Student: The target is a DUF669 domain-containing protein from a marine sediment metagenome: MPFIDMGKEFGNVKEVPLAPEAEYDLRVTDVEEPPGKSYVQATIEITGTDFKNFNHFVNLPNKEKDDRTDEEKSREPGTTAFNKMIFVKRFLVLFGIPFEKNGFNPKDFLGATARAGLTQSVSQNGMRNNNISLPPLPEEG

The starting design is a 68-residue minibinder: SRYSERQVGILRVALAERRAELRELSRELAEVLRGGEHTTPAGKAVVTAYMRTYNRIMITERLLRESQ

The predicted pose of the binder on its target:
Amino acid sequence: MPFIDMGKEFGNVKEVPLAPEAEYDLRVTDVEEPPGKSYVQATIEITGTDFKNFNHFVNLPNKEKDDRTDEEKSREPGTTAFNKMIFVKRFLVLFGIPFEKNGFNPKDFLGATARAGLTQSVSQNGMRNNNISLPPLPEEG
Amino acid sequence: SRYSERQVGILRVALAERRAELRELSRELAEVLRGGEHTTPAGKAVVTAYMRTYNRIMITERLLRESQ
Repeated sequence: MPFIDMGKEFGNVKEVPLAPEAEYDLRVTDVEEPPGKSYVQATIEITGTDFKNFNHFVNLPNKEKDDRTDEEKSREPGTTAFNKMIFVKRFLVLFGIPFEKNGFNPKDFLGATARAGLTQSVSQNGMRNNNISLPPLPEEG
Repeated sequence: SRYSERQVGILRVALAERRAELRELSRELAEVLRGGEHTTPAGKAVVTAYMRTYNRIMITERLLRESQ
């Protein structure tokens, strides 16, 4: 079999470290609403560190149809739209992003900051990722 | 690793104190949210304190579970 030449730097290639689980200062550096998707994608910078930026997906309720998988539908007799609204609100509050009774503007994400905890998880492709901790908000007192 | 009975007692006292702090921060954050003031520096400080205290409670609870 022929040798595969990866170049002289191959032997020095190293994994890019993931942020350890702790509190960090975060900033939204980019925001996208991809066509045909039911989420807003925010690019998160971990301010004052060398860790990679990561993506956070703000899932949006589908107003026209249930977008759950067949398995998810079998588990939840109600709608997931309410749960998505809860997590959207947690994100907006954490990042100090304004919202109205009926919604928000994704443009307001850009430049927004928060101090928050990060966790780690394994995605479906086996890659480890940082995630933003989104604690429950208090009930109205 | 296991904790002594004294160490468990310290953790339980700390947990109670953090829970009392969270109750007060919950009232403060509810007021901030009622006015939409989470967007202001003062409101953000309340959000940060609430989130920090919540996370510290979760950590203390985990340590107590590990103490068996």

How does it sit?

Tutor: Every structure and binding outcome here is a computational estimate, with nothing measured. The binder uses two helices and the loop between them. From helix 1, S26 and L29 rest on target P138, and L33 on V93. In the loop, H38 and T39 cover the target between V93 and F99, with H38 hydrogen-bonding to the I97 backbone. From helix 2, K44 bonds to target T113, V47 meets V93 and L94, and R52 pairs with E23, while Y50, M51 and Y54 line the target's proline-rich loop.

Student: The first step is Y50F+Y54I. Y50 bonds to the target's P136 backbone and leans on P138, while Y54 lies against P135 and P136. What happens?

Tutor: Predicted affinity decreases sharply, and no reliable pose emerges. Phenylalanine lacks the hydroxyl for that bond and isoleucine lacks a flat ring to lay on proline, so either could be responsible. The starting design remains the parent, the best so far.

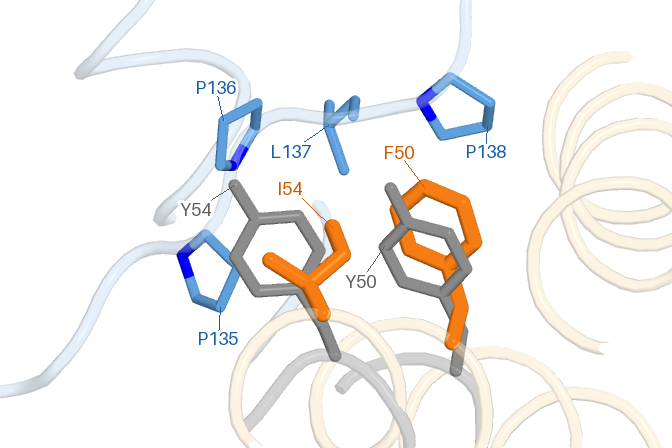
Y50F+Y54I overlaid on the parent's pose near target P135 to P138, with old side chains gray, new ones orange and target residues blue. Each close-up shows one of several predicted models, with close polar atoms joined by dashes; the description keeps to bonds found in a majority of the models.

Student: What about M51R+Y54F? M51 touches target P135, as Y54 does.

Tutor: This is predicted to be very damaging, leaving the binder without a dependable placement. Arginine may put charge on a nonpolar patch, though the missing hydroxyl at 54 could also matter.

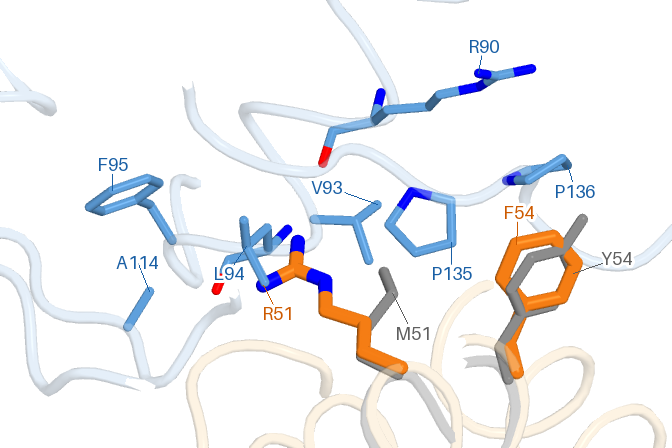
M51R+Y54F overlaid on the parent's pose near target L94, P135 and P136.

Student: In R34D+N55F, R34 only grazes target E140 and G141, and N55 grazes S133 and P135.

Tutor: Predicted affinity increases, and this becomes the parent. D34 makes no lasting contact, but F55 settles against target A22, E23, G117 and S133. Binder L33 also gains target L137 and R62 forms a salt bridge with E21, while T39 lets go of G96. The ring plausibly fills unused surface, but the two mutations cannot be credited separately.

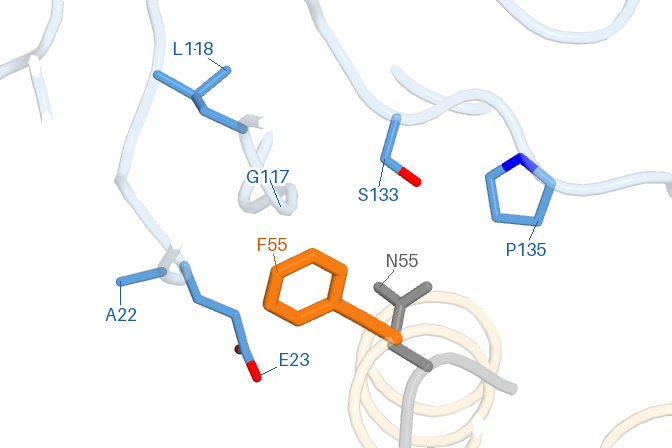
N55F beside target A22, E23, G117 and S133.

Student: And K44L+Y50F? K44 hydrogen-bonds to target T113, and Y50 to P136.

Tutor: The pair is predicted to diminish binding greatly, with no convincing pose. Both replacements remove hydrogen-bond donors, which probably help position the binder.

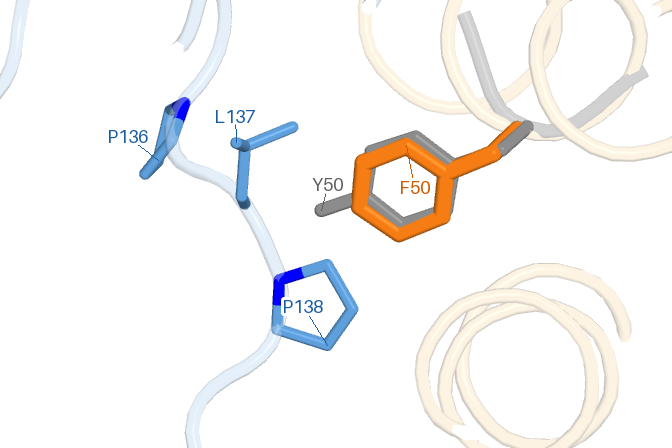
Y50F overlaid on the parent's pose near target P136, L137 and P138.

Student: L29S+Y50W changes two residues that rest on target P138.

Tutor: Predicted affinity falls steeply, and the placement becomes uncertain. Serine offers little nonpolar surface, and tryptophan's donor probably cannot reach where tyrosine's hydroxyl does.

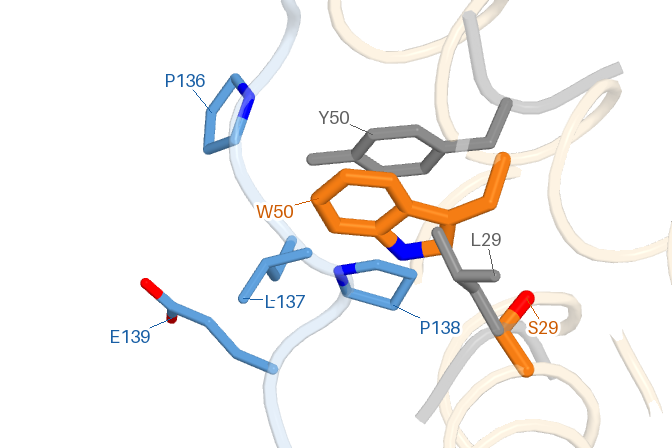
L29S+Y50W near target P136 to E139.

Student: How does L33I+Y54L fare? L33 touches target V93 and L137, and Y54 the two prolines.

Tutor: It is predicted to be severely damaging, and no pose can be trusted. Both new residues are hydrophobic, so shape may be the issue: isoleucine branches nearer the backbone, and leucine has no aromatic face.

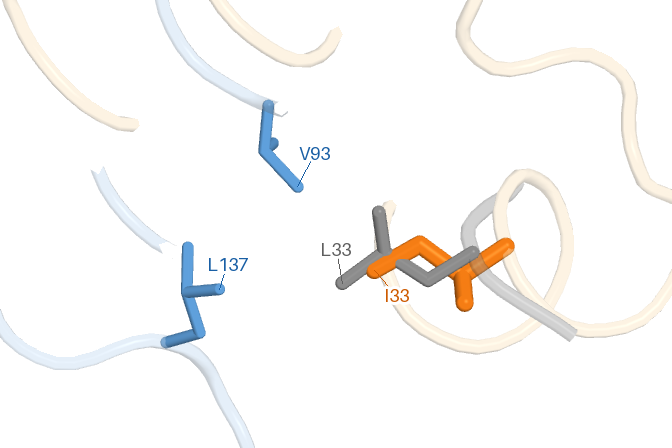
L33I overlaid on the parent's pose near target V93 and L137.

Student: Next is T39V+R62H. T39 lies on target P98, and R62 pairs with E21.

Tutor: Predicted affinity decreases, so the parent stays. V39 keeps the P98 contact, but H62 has no steady partner. The lost salt bridge is the likelier cause, since histidine is shorter and mostly uncharged.

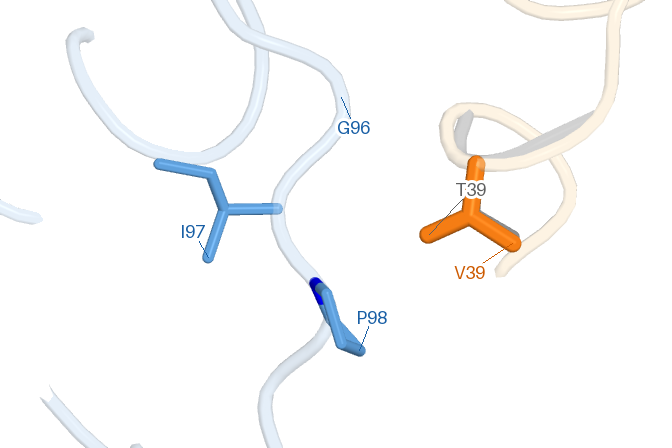
T39V beside target G96, I97 and P98.

Student: What of F55V+R56Y? F55 covers target A22, E23, G117 and S133, while R56 just brushes E23.

Tutor: These are predicted to be tolerated, with no clear gain, and are not kept. V55 only skims target S133 and P135, and Y56 finds no stable contact. Elsewhere, binder T39 and Y50 gain contacts while L33, M51 and R52 lose some. Apparently this parent can do without the ring at 55, which cautions against crediting it for the earlier gain.

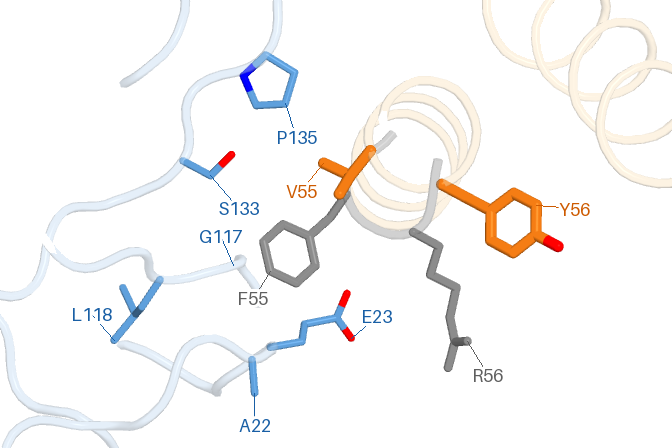
F55V+R56Y near target A22, E23, G117 and S133.

Student: Then K44R+M51F. K44 bonds to target T113, and M51 now touches L94 and P135.

Tutor: This is predicted to boost binding, and both mutations enter the parent. R44 bonds to the backbones of target V93, L94 and T113 and lies against F95 and G96. F51 keeps L94 and P135 and adds L137. Arginine's several donors suit the backbone carbonyls at a helix end, and phenylalanine suits a hydrophobic patch, so both may contribute.

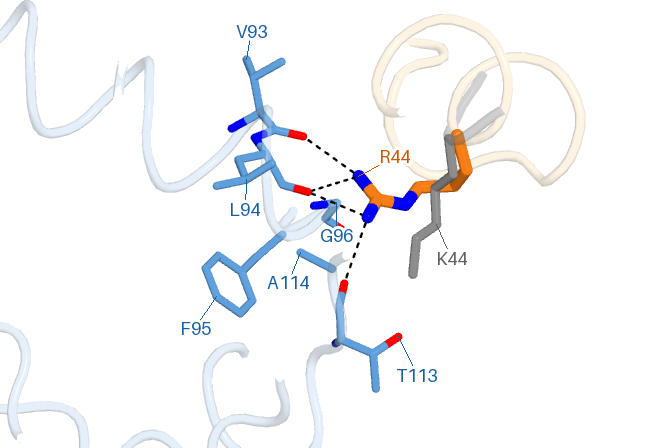
K44R among target V93, L94, F95, G96 and T113.

Student: F51P+Y54L alters the residues covering target L94 and P135 to L137.

Tutor: A large drop in affinity is predicted, with no credible pose. Two rings disappear, and proline probably distorts helix 2 as well.

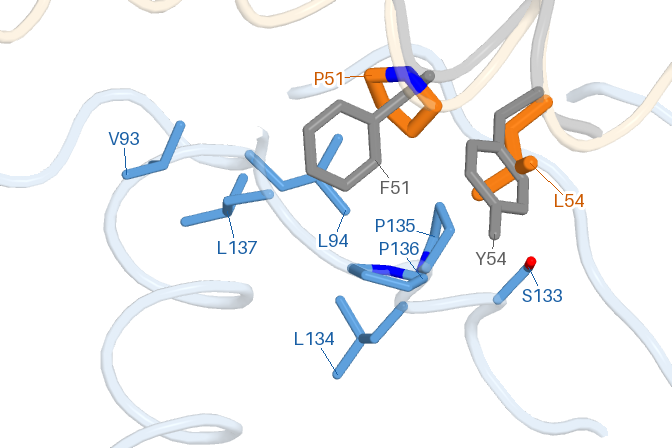
F51P+Y54L overlaid on the parent's pose near target L94 and P135 to L137.

Student: And F51L+F55Y? F51 touches target L94, P135 and L137, and F55 the patch around G117.

Tutor: Predicted affinity decreases markedly. Y55 makes new hydrogen bonds to the target's G117 and S133 backbones, but L51 misses L137. Binder R44 also loses its bond to V93, V47 its contact with L94, and R56 a salt bridge with E23. The new bonds seem not to repay a looser fit elsewhere.

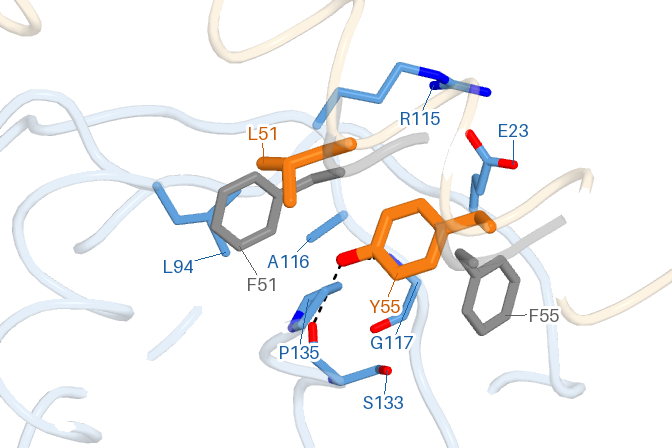
F51L+F55Y near target E23, L94, G117, S133 and P135.

Student: In E5R+A30R, E5 has no steady target contact and A30 touches P138.

Tutor: Predicted affinity is about unchanged, so the parent stands. R5 remains unengaged, while R30 keeps target P138 and adds E139, and binder H38 packs against I97. These extra contacts seem to add little.

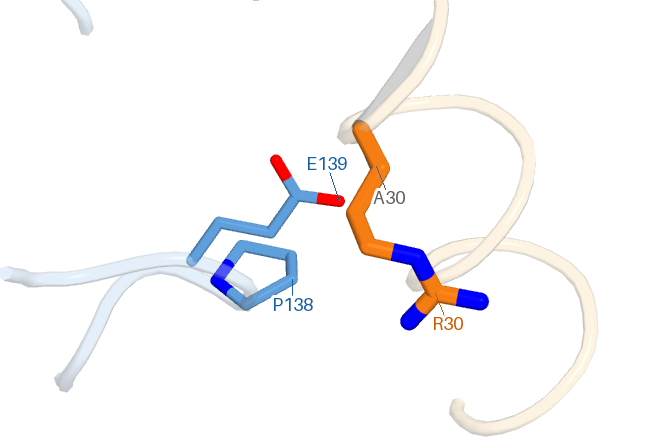
A30R beside target P138 and E139.

Student: What about G9A+A45R, where neither original residue holds onto the target?

Tutor: They are predicted to be neutral and are not carried forward. Neither replacement engages the target, which likely explains it.

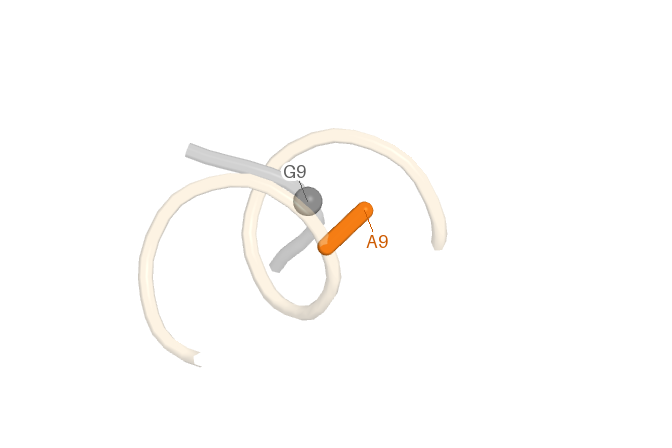
G9A, with no target residue close enough to draw.

Student: T39E+Y50H changes the residue on target P98 and the one bonded to P136.

Tutor: Binding is predicted to diminish drastically, and no firm pose is found. Histidine can donate a hydrogen bond but may be too short here, and glutamate brings charge beside a nonpolar proline.

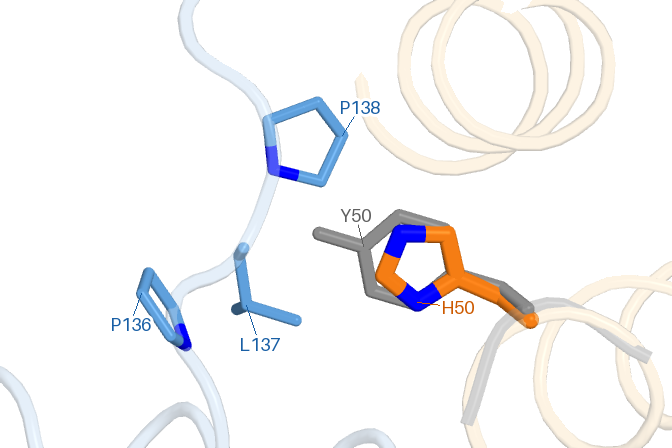
Y50H overlaid on the parent's pose near target P136, L137 and P138.

Student: How about Y50L+F55G? Y50 holds target P136 and P138, and F55 covers A22, E23, G117 and S133.

Tutor: This is predicted to be highly damaging, with the docking left unresolved. Leucine gives up both ring and hydroxyl, while glycine removes a side chain and may loosen the helix.

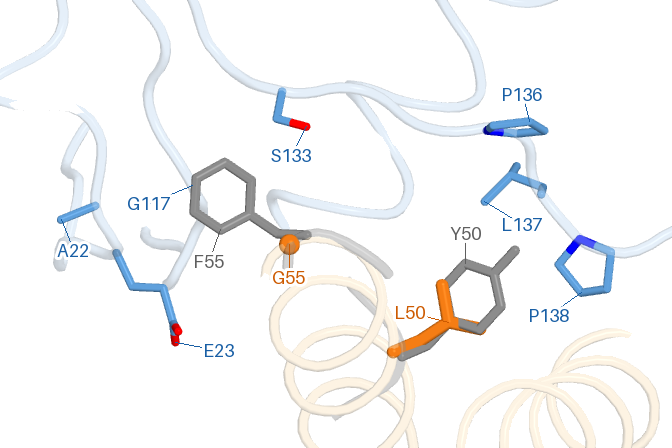
Y50L+F55G overlaid on the parent's pose near target E23, G117, P136 and P138.

Student: Now D34A+F51L. D34 sits near the like-charged target E140, and F51 touches L94, P135 and L137.

Tutor: Predicted affinity decreases substantially, although the charge repulsion is gone. A34 has no steady contact, and L51 again misses target L137. Binder F55 loses S133, while H38 packs against I97. Both steps containing F51L fare poorly, which suggests leucine underfills this spot, though the small contact changes hardly explain so large a fall.

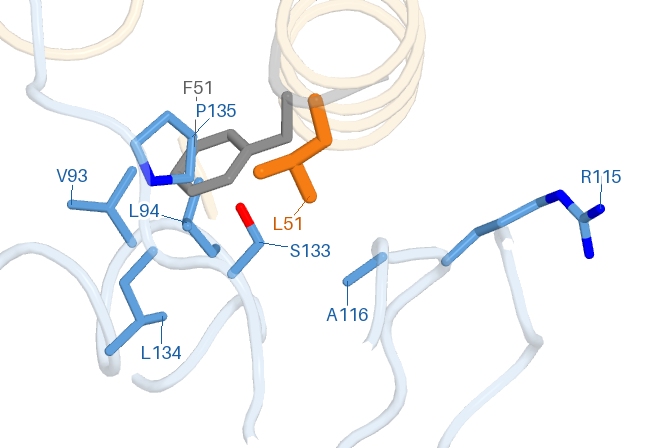
F51L near target V93, L94 and P135.

Student: And R44M+Y50F? R44 bonds to the backbones of target V93, L94 and T113, and Y50 to that of P136.

Tutor: Predicted affinity plunges, and the pose is no longer reliable. Similar bulk apparently cannot make up for the missing donors, though the blame cannot be divided.

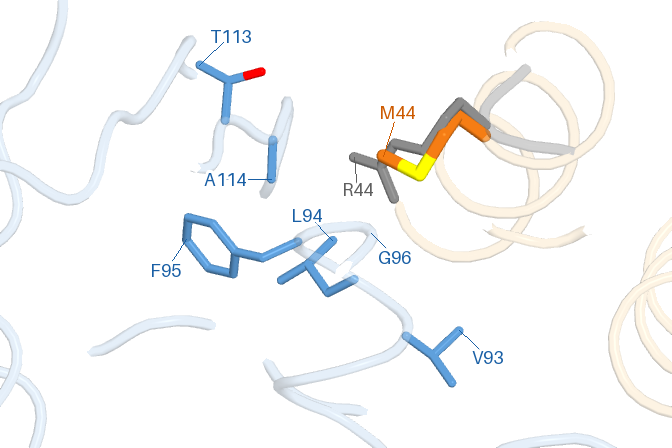
R44M overlaid on the parent's pose near target V93, L94 and T113.

Student: What does L29Y+Y54M do? L29 rests on target P138, and Y54 on P135 and P136.

Tutor: It is predicted to diminish binding heavily. Y29 touches target V93 instead, and M54 keeps P135 but trades P136 for L137. Binder F51 gains L134, while R44 exchanges its bonds to V93 and L94 for one to F95. The binder seems to shift into a poorer fit.

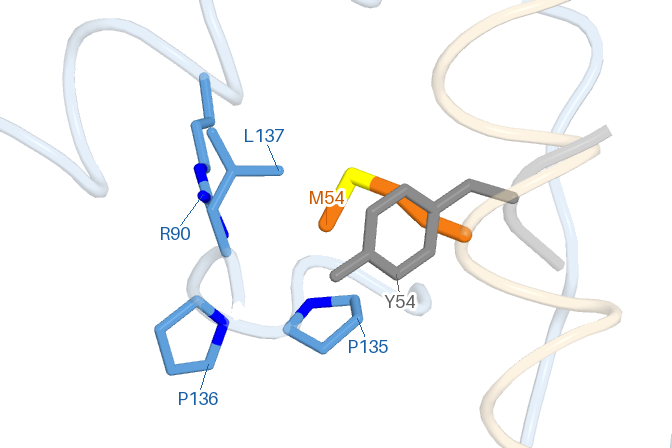
Y54M near target R90, P135, P136 and L137.

Student: Which design comes out best overall?

Tutor: The one carrying R34D+N55F+K44R+M51F. Its predicted affinity is far above that of the start, and its modelled interface is confident: SRYSERQVGILRVALAERRAELRELSRELAEVLDGGEHTTPAGRAVVTAYFRTYFRIMITERLLRESQ

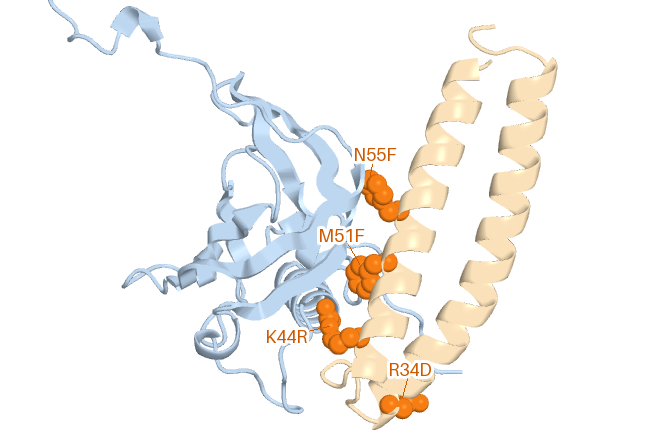
The final complex, with the target pale blue, the binder pale orange and side chains that differ from the start as orange spheres.

Student: So what does this target want from a binder?

Tutor: The predictions favor aromatic cover for its proline-rich loop: binder Y50 with a hydroxyl for the P136 backbone, Y54 against P135 and P136, and F51 spanning L94, P135 and L137. They also favor arginine at binder 44, bonding to the backbones of target V93, L94 and T113. Binder L29, L33 and V47 supply nonpolar packing, H38 holds the target's I97 backbone, and R62 offers a long positive side chain to E21. Position 55 can take phenylalanine or, alongside R56Y, valine, while changes at 5, 9, 30 and 45 make little predicted difference.

The predictions argue against replacing either tyrosine, stripping the donors from 44, or putting leucine, proline or arginine at 51. Every mutation came with a partner, so these preferences are inferred from patterns across steps.